The target is a bacterial HEPN domain-containing protein.

Target sequence: MNEAQRQLVQSWLTKAQRDLASARVLAAHDKPLLDTAVYHCQQAAEKAVKGFLVFHDCEFEKIHDIETLIHSAIPYESKFSSWMKVGRLLTPYARIFRYPGDAVEPPIEQFEQAMFSATKLYEFVLSVLPEEVHPEK

Starting minibinder sequence: MTLAEAIEAVLNDPDEPEDIKRAARRQREVLAIELEFFDEQGMSPEERREWLEDARDEFREWLREIREARRQ

The two are predicted to dock like this:
């Protein structure tokens, strides 16, 4: 893997990490923005799996369907098969909460589930990638 | 065109529906919260620029999709 590819993978994972941070800060705000926080949970998961696919030089189209992305990852790491339910959970959030103010504000429990699931998927992705592509610090 | 300029273009357009303007105002609120936190965490100017450019591209794509859906 050349340095340009290493940096691209690291960039995807860094952006995923920032999406998780944004979700936390938006949910903890005095007037929580849970619709946007849940959307960022989906974005984090999507970017994490895309980073994994880039590491393996696997092309993907412009898709927001995390379930499809996870399915594409399975040939490279079979443990991704156990994450299909997380993909199904998070995939609709890119559509449902994409229009701020259009959907009913999600309950805190929906955010907590999305946050936990996205965080765990992100941590799993890091665990199956070498440390040189992980975000700094 | 920056994300701030894209948001203001929506807010200043008298033909934009109110729900789209509400979304633009919410995007502005989200951005303010995020940037305050990221600046506090020491985000570099380059990282900040990348975050804003990605957010701008997502906002513009979202506008494209909602307008396409309304054309039926």
């Amino acid at each position: 893997m050349n340095e340009a590819q290493r940096q691209l993978v690291q960039s995807w994972l860094t952006k995923a990490q920032r999406d998780l941070a944004s979700a936390r800060v938006l949910a903890a705000h005095d007037k929580p923005l849970l619709d946007t926080a849940v959307y960022h949970c989906q974005q984090a998961a999507e970017k994490a799996v895309k980073g994994f696919l880039v590491f393996h030089d696997c092309e993907f189209e412009k898709i927001h369907d995390i379930e499809t992305l996870i399915h594409s990852a399975i040939p490279y790491e079979s443990k991704f098969s156990s994450w299909m339910k997380v993909g199904r959970l998070l995939t609709p959030y890119a559509r449902i909460f994409r229009y701020p103010g259009d959907a009913v504000e999600p309950p805190i429990e929906q955010f907590e589930q999305a946050m936990f699931s996205a965080t765990k998927l992100y941590e799993f992705v890091l665990s199956v990638l070498p440390e040189e592509v992980h975000p700094e610090k | 065109m920056t994300l701030a300029e894209a948001i203001e273009a929506v807010l200043n357009d008298p033909d934009e529906p109110e729900d789209i303007k509400r979304a633009a105002r919410r995007q502005r609120e989200v951005l303010a919260i995020e940037l305050e936190f990221f600046d506090e965490q020491g985000m570099s100017p380059e990282e900040r620029r990348e975050w804003l450019e990605d957010a701008r591209d997502e906002f513009r794509e979202w506008l494209r999709e909602i307008r396409e859906a309304r054309r039926q």

Every structure and binding outcome here is a computed prediction, with no experimental measurement behind it.

Q: The first round makes Glu47Asp and Trp51Met in the binder's third helix. Glu47 forms a salt bridge with target Arg18, and Trp51 lies against target Arg18, Ser22 and His40. What happens?

A: The pair is predicted to strengthen binding, and this design becomes the parent sequence. Asp47 only grazes Arg18 and Met51 has no stable contact, but binder Glu50 now pairs with target Lys15 and binder Glu58 reaches target Tyr39. Smaller side chains may let the helix settle more favorably.

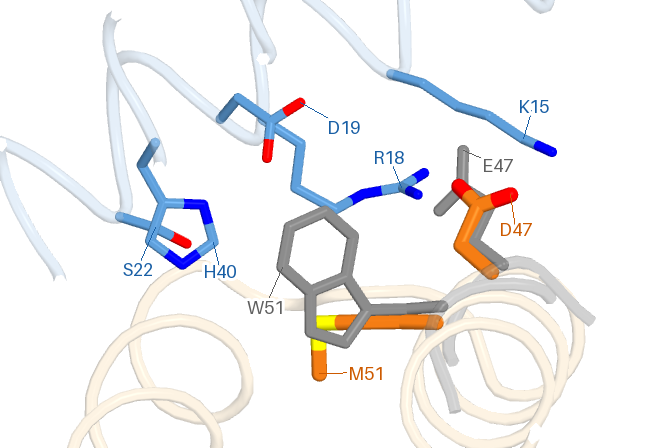
Trp51Met and Glu47Asp near target Lys15, Arg18, Ser22 and His40, with old side chains gray, new ones orange and target residues blue. Only one of the repeated predictions is pictured each time, with dashes for its possible hydrogen bonds; the text goes by what most predictions agree on, which may be fewer bonds.

Q: Binder Asp54 forms a salt bridge with target Lys15, and binder Trp62 rests on target Tyr99. How do Asp54Val and Trp62Lys fare?

A: They bring a large predicted loss and are dropped. Val54 holds no partner, Lys62 only brushes target Arg98 and Tyr99, and binder Ile33 and Phe38 lose contacts too. Removing the acid at 54 may be costly, though its effect cannot be separated from the lysine's.

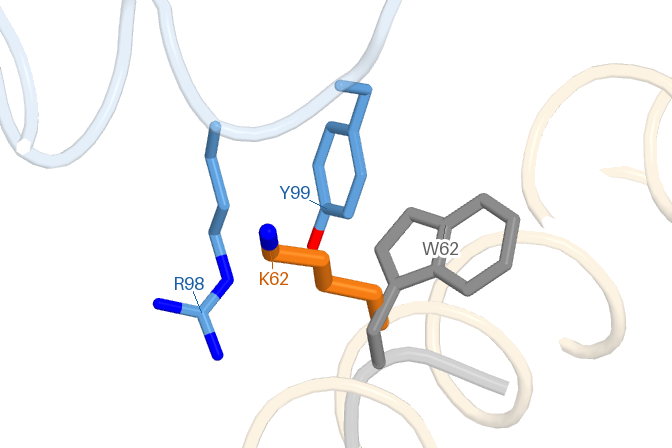
Trp62Lys beside target Arg98 and Tyr99.

Q: What follows from Glu50Gln and Met51Tyr, given that binder Glu50 pairs with target Lys15 and Met51 has no regular partner?

A: Binding is predicted to weaken, so the parent sequence stays. Tyr51 reaches target Arg18, but Gln50 makes no lasting contact and binder Glu58 stops packing against target Tyr39. Glutamine keeps glutamate's shape without its charge, so the missing salt bridge is a plausible cause, as is renewed bulk at 51.

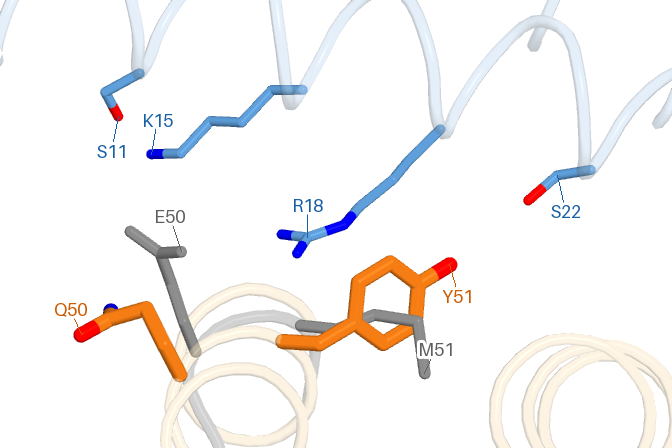
Glu50Gln and Met51Tyr with target Ser11, Lys15, Arg18 and Ser22.

Q: Binder Glu34, in the second helix, hydrogen-bonds to target Ser22 and His40, while Glu50 pairs with target Lys15. What do Glu34Asp and Glu50Ile do?

A: The predicted loss is large, and neither is kept. The binder shifts position, leaving Asp34 without a stable partner and Ile50 against target Arg18. Aspartate, one carbon shorter, probably cannot reach glutamate's partners, and isoleucine cannot form a salt bridge.

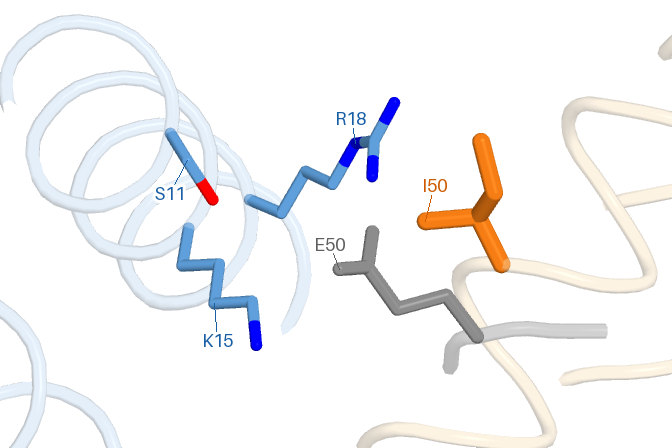
Glu50Ile near target Ser11, Lys15 and Arg18.

Q: This round combines Ile33Val with Glu50Leu. Binder Ile33 nestles against target Val25, Leu26 and His29, and Glu50 bridges to target Lys15. What is the result?

A: The edits are predicted to weaken binding greatly and are discarded. Val33 keeps Leu26 and His29 but misses Val25, and Leu50 merely skims target Arg18. The design likely suffers from looser hydrophobic packing, the lost charge pair, or both.

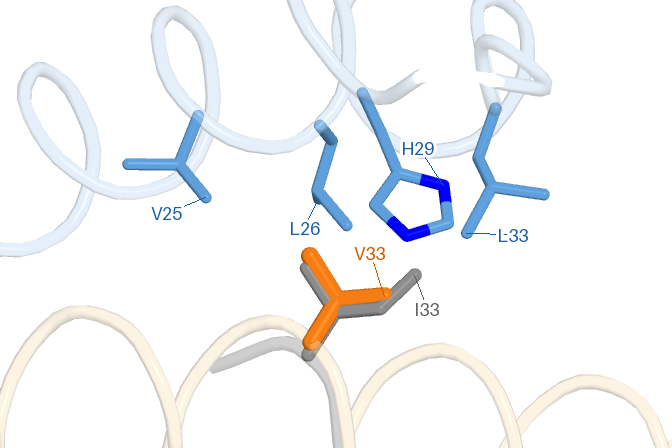
Ile33Val among target Val25, Leu26, His29 and Leu33.

Q: What about Ile33Asn with Trp62Phe, where binder Ile33 contacts target Val25, Leu26 and His29, and Trp62 contacts target Tyr99?

A: A large predicted loss leaves the parent sequence in place. The binder cannot be placed reliably, so no new contacts can be read. A polar amide is probably a poor match for the largely hydrophobic patch that isoleucine covers, although Phe62 may contribute.

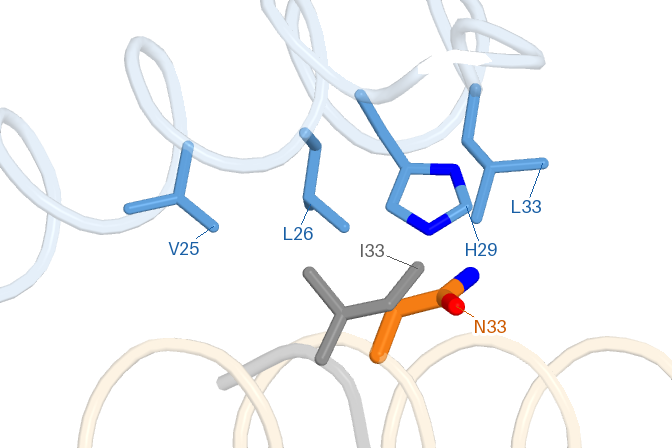
Ile33Asn with target Val25, Leu26, His29 and Leu33.

Q: Binder Asp47 just grazes target Arg18, and Glu65 forms a salt bridge with target Arg98. How does the design respond to Asp47Glu and Glu65Val?

A: It shows a predicted loss and is set aside. Glu47 does not recover its original salt bridge, Val65 only brushes target Tyr99, and the bridge from binder Glu50 to target Lys15 disappears. Giving up two charge pairs probably explains the result.

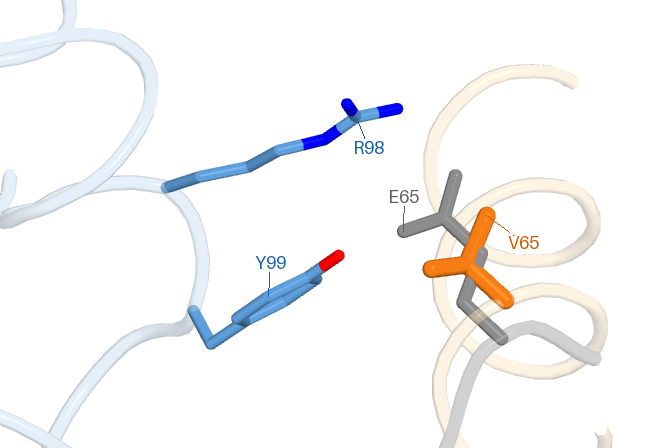
Glu65Val beside target Arg98 and Tyr99.

Q: Binder Arg26 lies along target Leu33 and pairs with target Asp35, and Glu34 hydrogen-bonds to target Ser22 and His40. What comes of Arg26Trp and Glu34Arg?

A: They are predicted to weaken binding sharply and are rejected. No dependable bound arrangement emerges. Tryptophan cannot supply the positive charge that Asp35 attracts, and arginine at 34 replaces a hydrogen-bond acceptor with a longer donor, so either could be responsible.

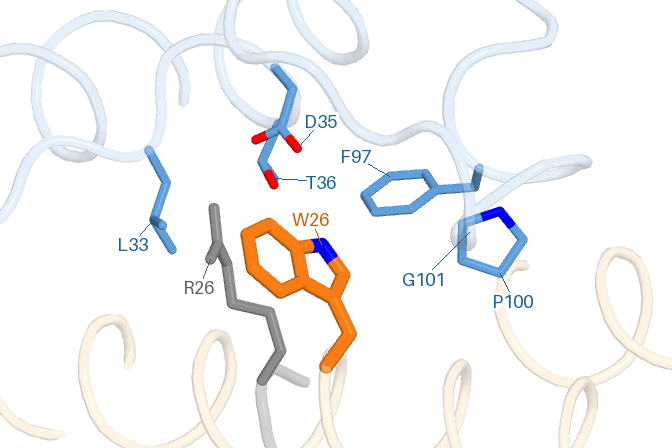
Arg26Trp near target Leu33, Asp35, Thr36, Phe97 and Pro100.

Q: Glu34Asn replaces the binder's link to target Ser22 and His40, and Glu61Met replaces a residue that bridges to target Arg98. Which way does binding move?

A: It is predicted to weaken, and the parent sequence is unchanged. Asn34 lightly touches target Ser22, Val25 and Leu26 without the hydrogen bonds, Met61 has no firm contact, and binder Glu50 leaves target Lys15. Asparagine, like aspartate, appears too short at 34.

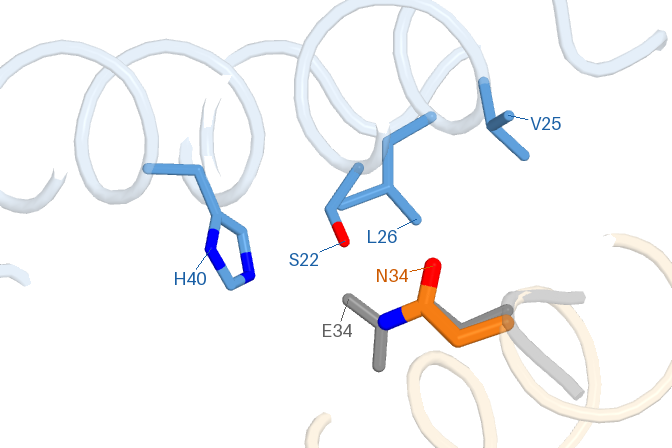
Glu34Asn with target Ser22, Val25, Leu26 and His40.

Q: Binder Val30 sits against target Leu26 and Thr36, and Glu58 touches and hydrogen-bonds to target Tyr39. What is the effect of Val30Ala and Glu58Tyr?

A: The result is a predicted gain, and both edits enter the parent sequence. Ala30 retains only Thr36, while Tyr58 lies against target Tyr39 and Phe97. Binder Arg26 also regains a salt bridge to target Glu105. The ring plausibly suits its aromatic neighbors, and alanine may allow a closer fit.

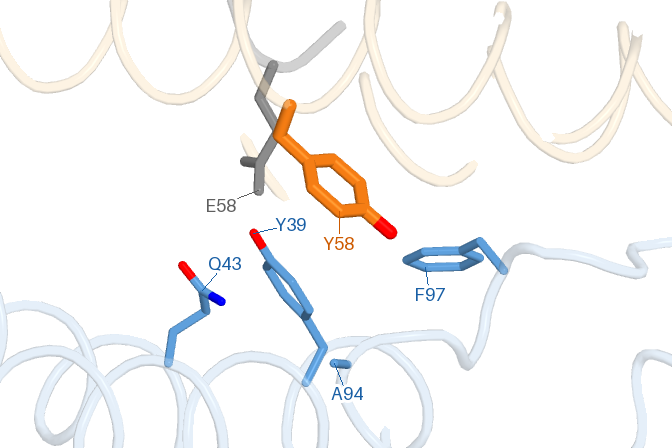
Glu58Tyr among target Tyr39, Gln43, Ala94 and Phe97.

Q: With binder Asp47 at the fringe of target Arg18, and Tyr58 against target Tyr39 and Phe97, what do Asp47Trp and Tyr58Phe change?

A: Predicted binding stays about level, so the parent sequence is retained. Trp47 leans on Arg18 and Phe58 keeps both aromatic partners, while binder Asp54 loses its bridge to target Lys15. This suggests that the ring at 58 matters more than its hydroxyl.

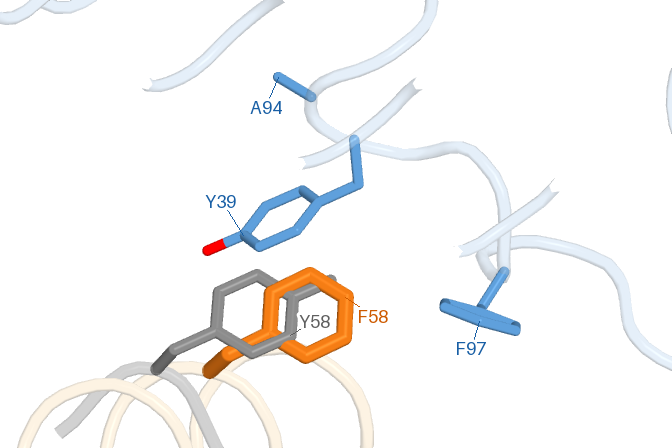
Tyr58Phe with target Tyr39, Ala94 and Phe97.

Q: Binder Arg26 touches target Leu33 and bridges to target Asp35 and Glu105. Glu34 hydrogen-bonds to target Ser22 and His40 and touches target Leu26. How do Arg26Ala and Glu34Asn fare?

A: They give a large predicted loss and are abandoned. The binder's placement becomes too uncertain to assign contacts. Asn34 still allowed a defined complex when paired with Met61 in an earlier parent sequence, which hints that losing Arg26's charge pairs adds to the damage.

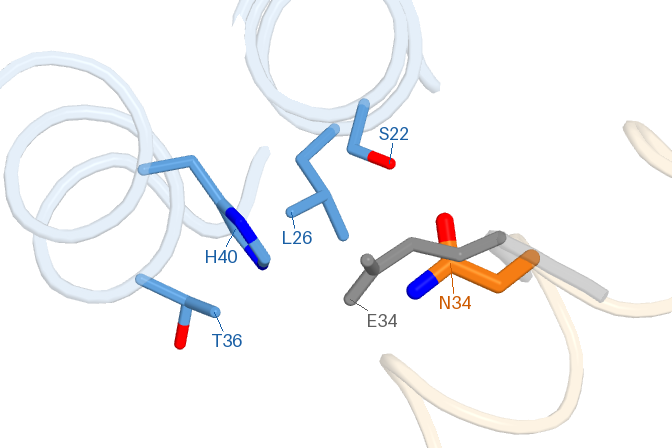
Glu34Asn near target Ser22, Leu26, Thr36 and His40.

Q: Binder Phe37 covers target Val25, and Arg70 faintly contacts target Pro100. What happens with Phe37Arg and Arg70Gln?

A: The pair is predicted to weaken binding and is not carried forward. Arg37 still touches Val25, Gln70 has no consistent partner, and binder Tyr58 loses target Phe97. A charged side chain is probably a poorer cover for valine than a hydrophobic ring.

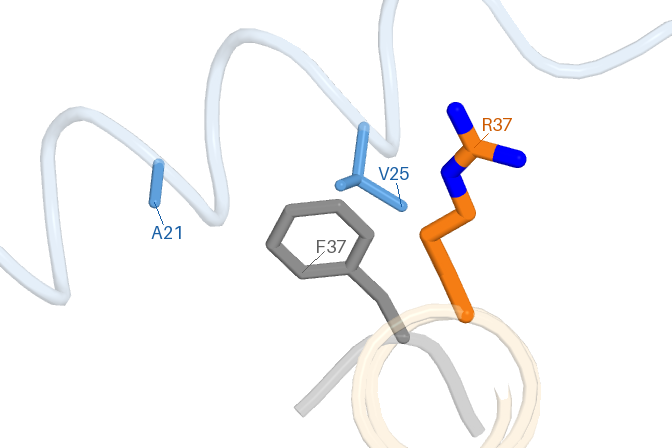
Phe37Arg beside target Ala21 and Val25.

Q: Ala30Val and Met51Trp restore two starting residues. In the parent sequence, Ala30 touches target Thr36 and Met51 skims target Arg18. What is the outcome?

A: A large predicted loss rules out both edits. Val30 regains target Leu26, and Trp51 regains target Arg18, Ser22 and His40, yet binder Arg26 stops packing against target Leu33 and Asp35. The added bulk may keep the helices from seating well, so more contacts need not mean a better fit.

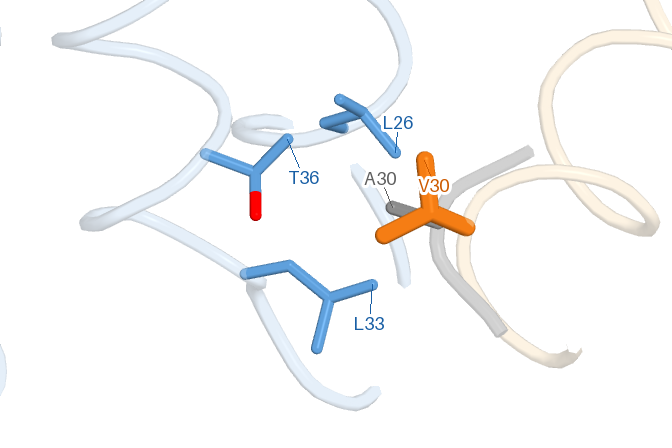
Ala30Val with target Leu26, Leu33 and Thr36.

Q: Binder Ile20 hardly reaches target Pro100, and Gln27 rests on target Phe97. What do Ile20Val and Gln27Glu bring?

A: There is little predicted change, and the parent sequence stands. Val20 sits against Pro100 and Glu27 forms a salt bridge with target Arg98, but binder Tyr58 and Trp62 lose target Phe97. The new and lost contacts may roughly cancel.

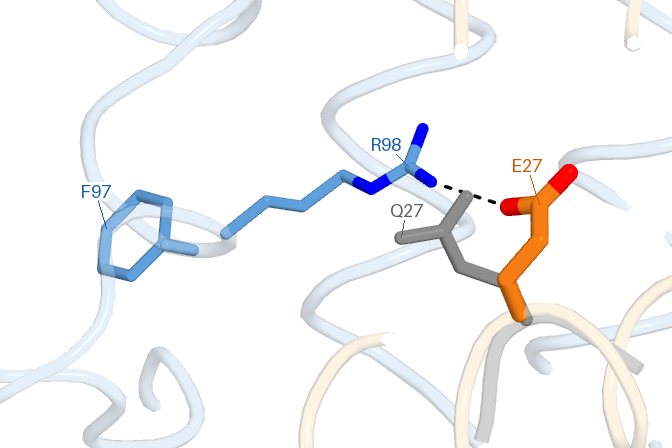
Gln27Glu near target Phe97 and Arg98.

Q: Binder Asp54 pairs with target Lys15, while Trp62 lies on target Phe97 and hydrogen-bonds to its backbone. How do Asp54Glu and Trp62Lys perform?

A: They are predicted to strengthen binding and become part of the parent sequence. The binder shifts, and Glu54 bridges to target Lys47 despite nearing the like-charged target Asp19. Binder Lys62 and Tyr58 meet target Ile96, and binder Arg22 meets target Val104. Lys62 also appeared in the large predicted loss with Val54, so the acid at 54 may make the difference, although the parent sequence has changed since then.

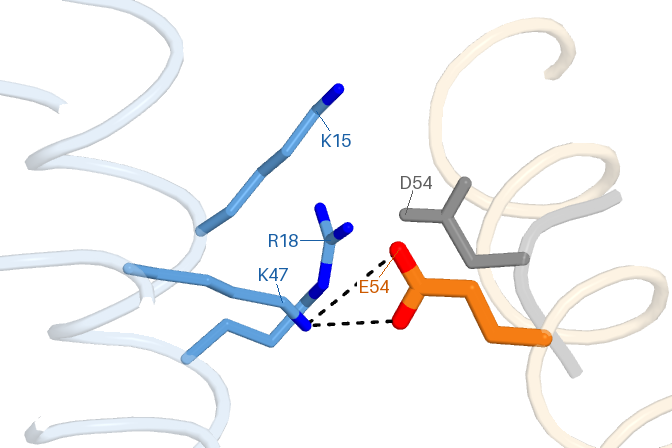
Asp54Glu with target Lys15, Arg18 and Lys47.

Q: Binder Ile33 contacts target Val25, Leu26 and His29, and Glu54 pairs with target Lys47 close to target Asp19. What results from Ile33Val and Glu54Val?

A: Binding is predicted to weaken substantially, and the edits are dropped. Val33 again misses Val25, though it adds target Leu33. Val54 touches target Tyr39, His40 and Gln43 but has no charge for Lys47. Each edit has appeared in another large predicted loss, so both remain suspect.

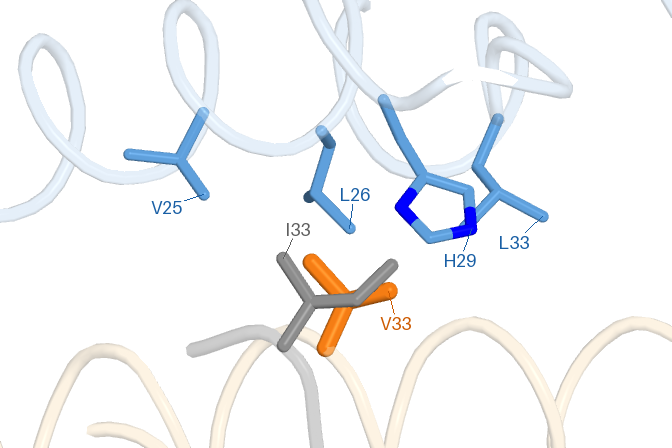
Ile33Val beside target Val25, Leu26, His29 and Leu33.

Q: Binder Arg22 touches target Val104, and Phe38 lies against target Arg18 and Ala21. What do Arg22Glu and Phe38Tyr do?

A: Predicted binding is essentially unchanged, and neither edit is adopted. Glu22 has no settled contact. Tyr38 stays on Arg18 and hydrogen-bonds to target Ser22 and the backbone of both residues, while binder Glu34 stops packing against Ser22. The new bonds may simply offset the lost packing.

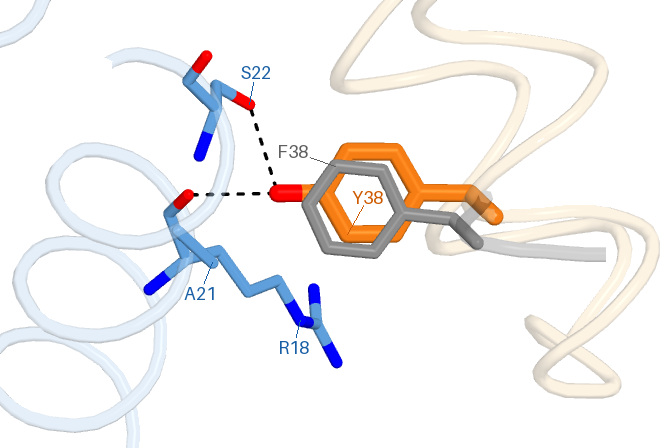
Phe38Tyr with target Arg18, Ala21 and Ser22.

The best design overall carries Val30Ala, Glu47Asp, Trp51Met, Asp54Glu, Glu58Tyr and Trp62Lys. It shows a large predicted gain over the start, with a confidently modelled interface.

Final sequence: MTLAEAIEAVLNDPDEPEDIKRAARRQREALAIELEFFDEQGMSPEDRREMLEEARDYFREKLREIREARRQ

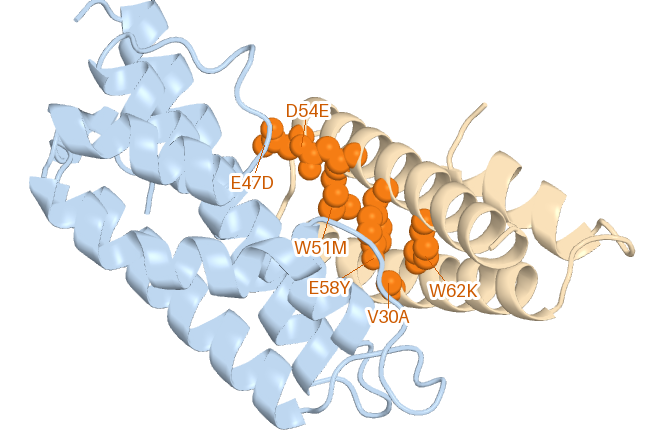
The whole final complex, with the target pale blue, the binder pale orange and side chains that differ from the start as orange spheres.

Because every round pairs two edits, lessons about single positions are inferences. On the binder's second helix, the predictions favor Arg26 for target Asp35 and Glu105, Ile33 for target Val25, Leu26 and His29, and Glu34 for reaching target Ser22 and His40. They also favor a small residue at 30, facing target Thr36, and aromatic rings at 37 and 38, over target Val25, Ala21 and Arg18.

On the third helix, they favor acids at 50, 54 and 65, which in the final model meet target Lys15, Lys47 and Arg95. An aromatic ring at 58 suits target Tyr39, and lysine at 62 fits against target Ile96 when 54 is glutamate. The predictions argue against shortening Ile33 or Glu34, removing the charge of Arg26, placing bulky rings at 51, and trading those acids for uncharged side chains.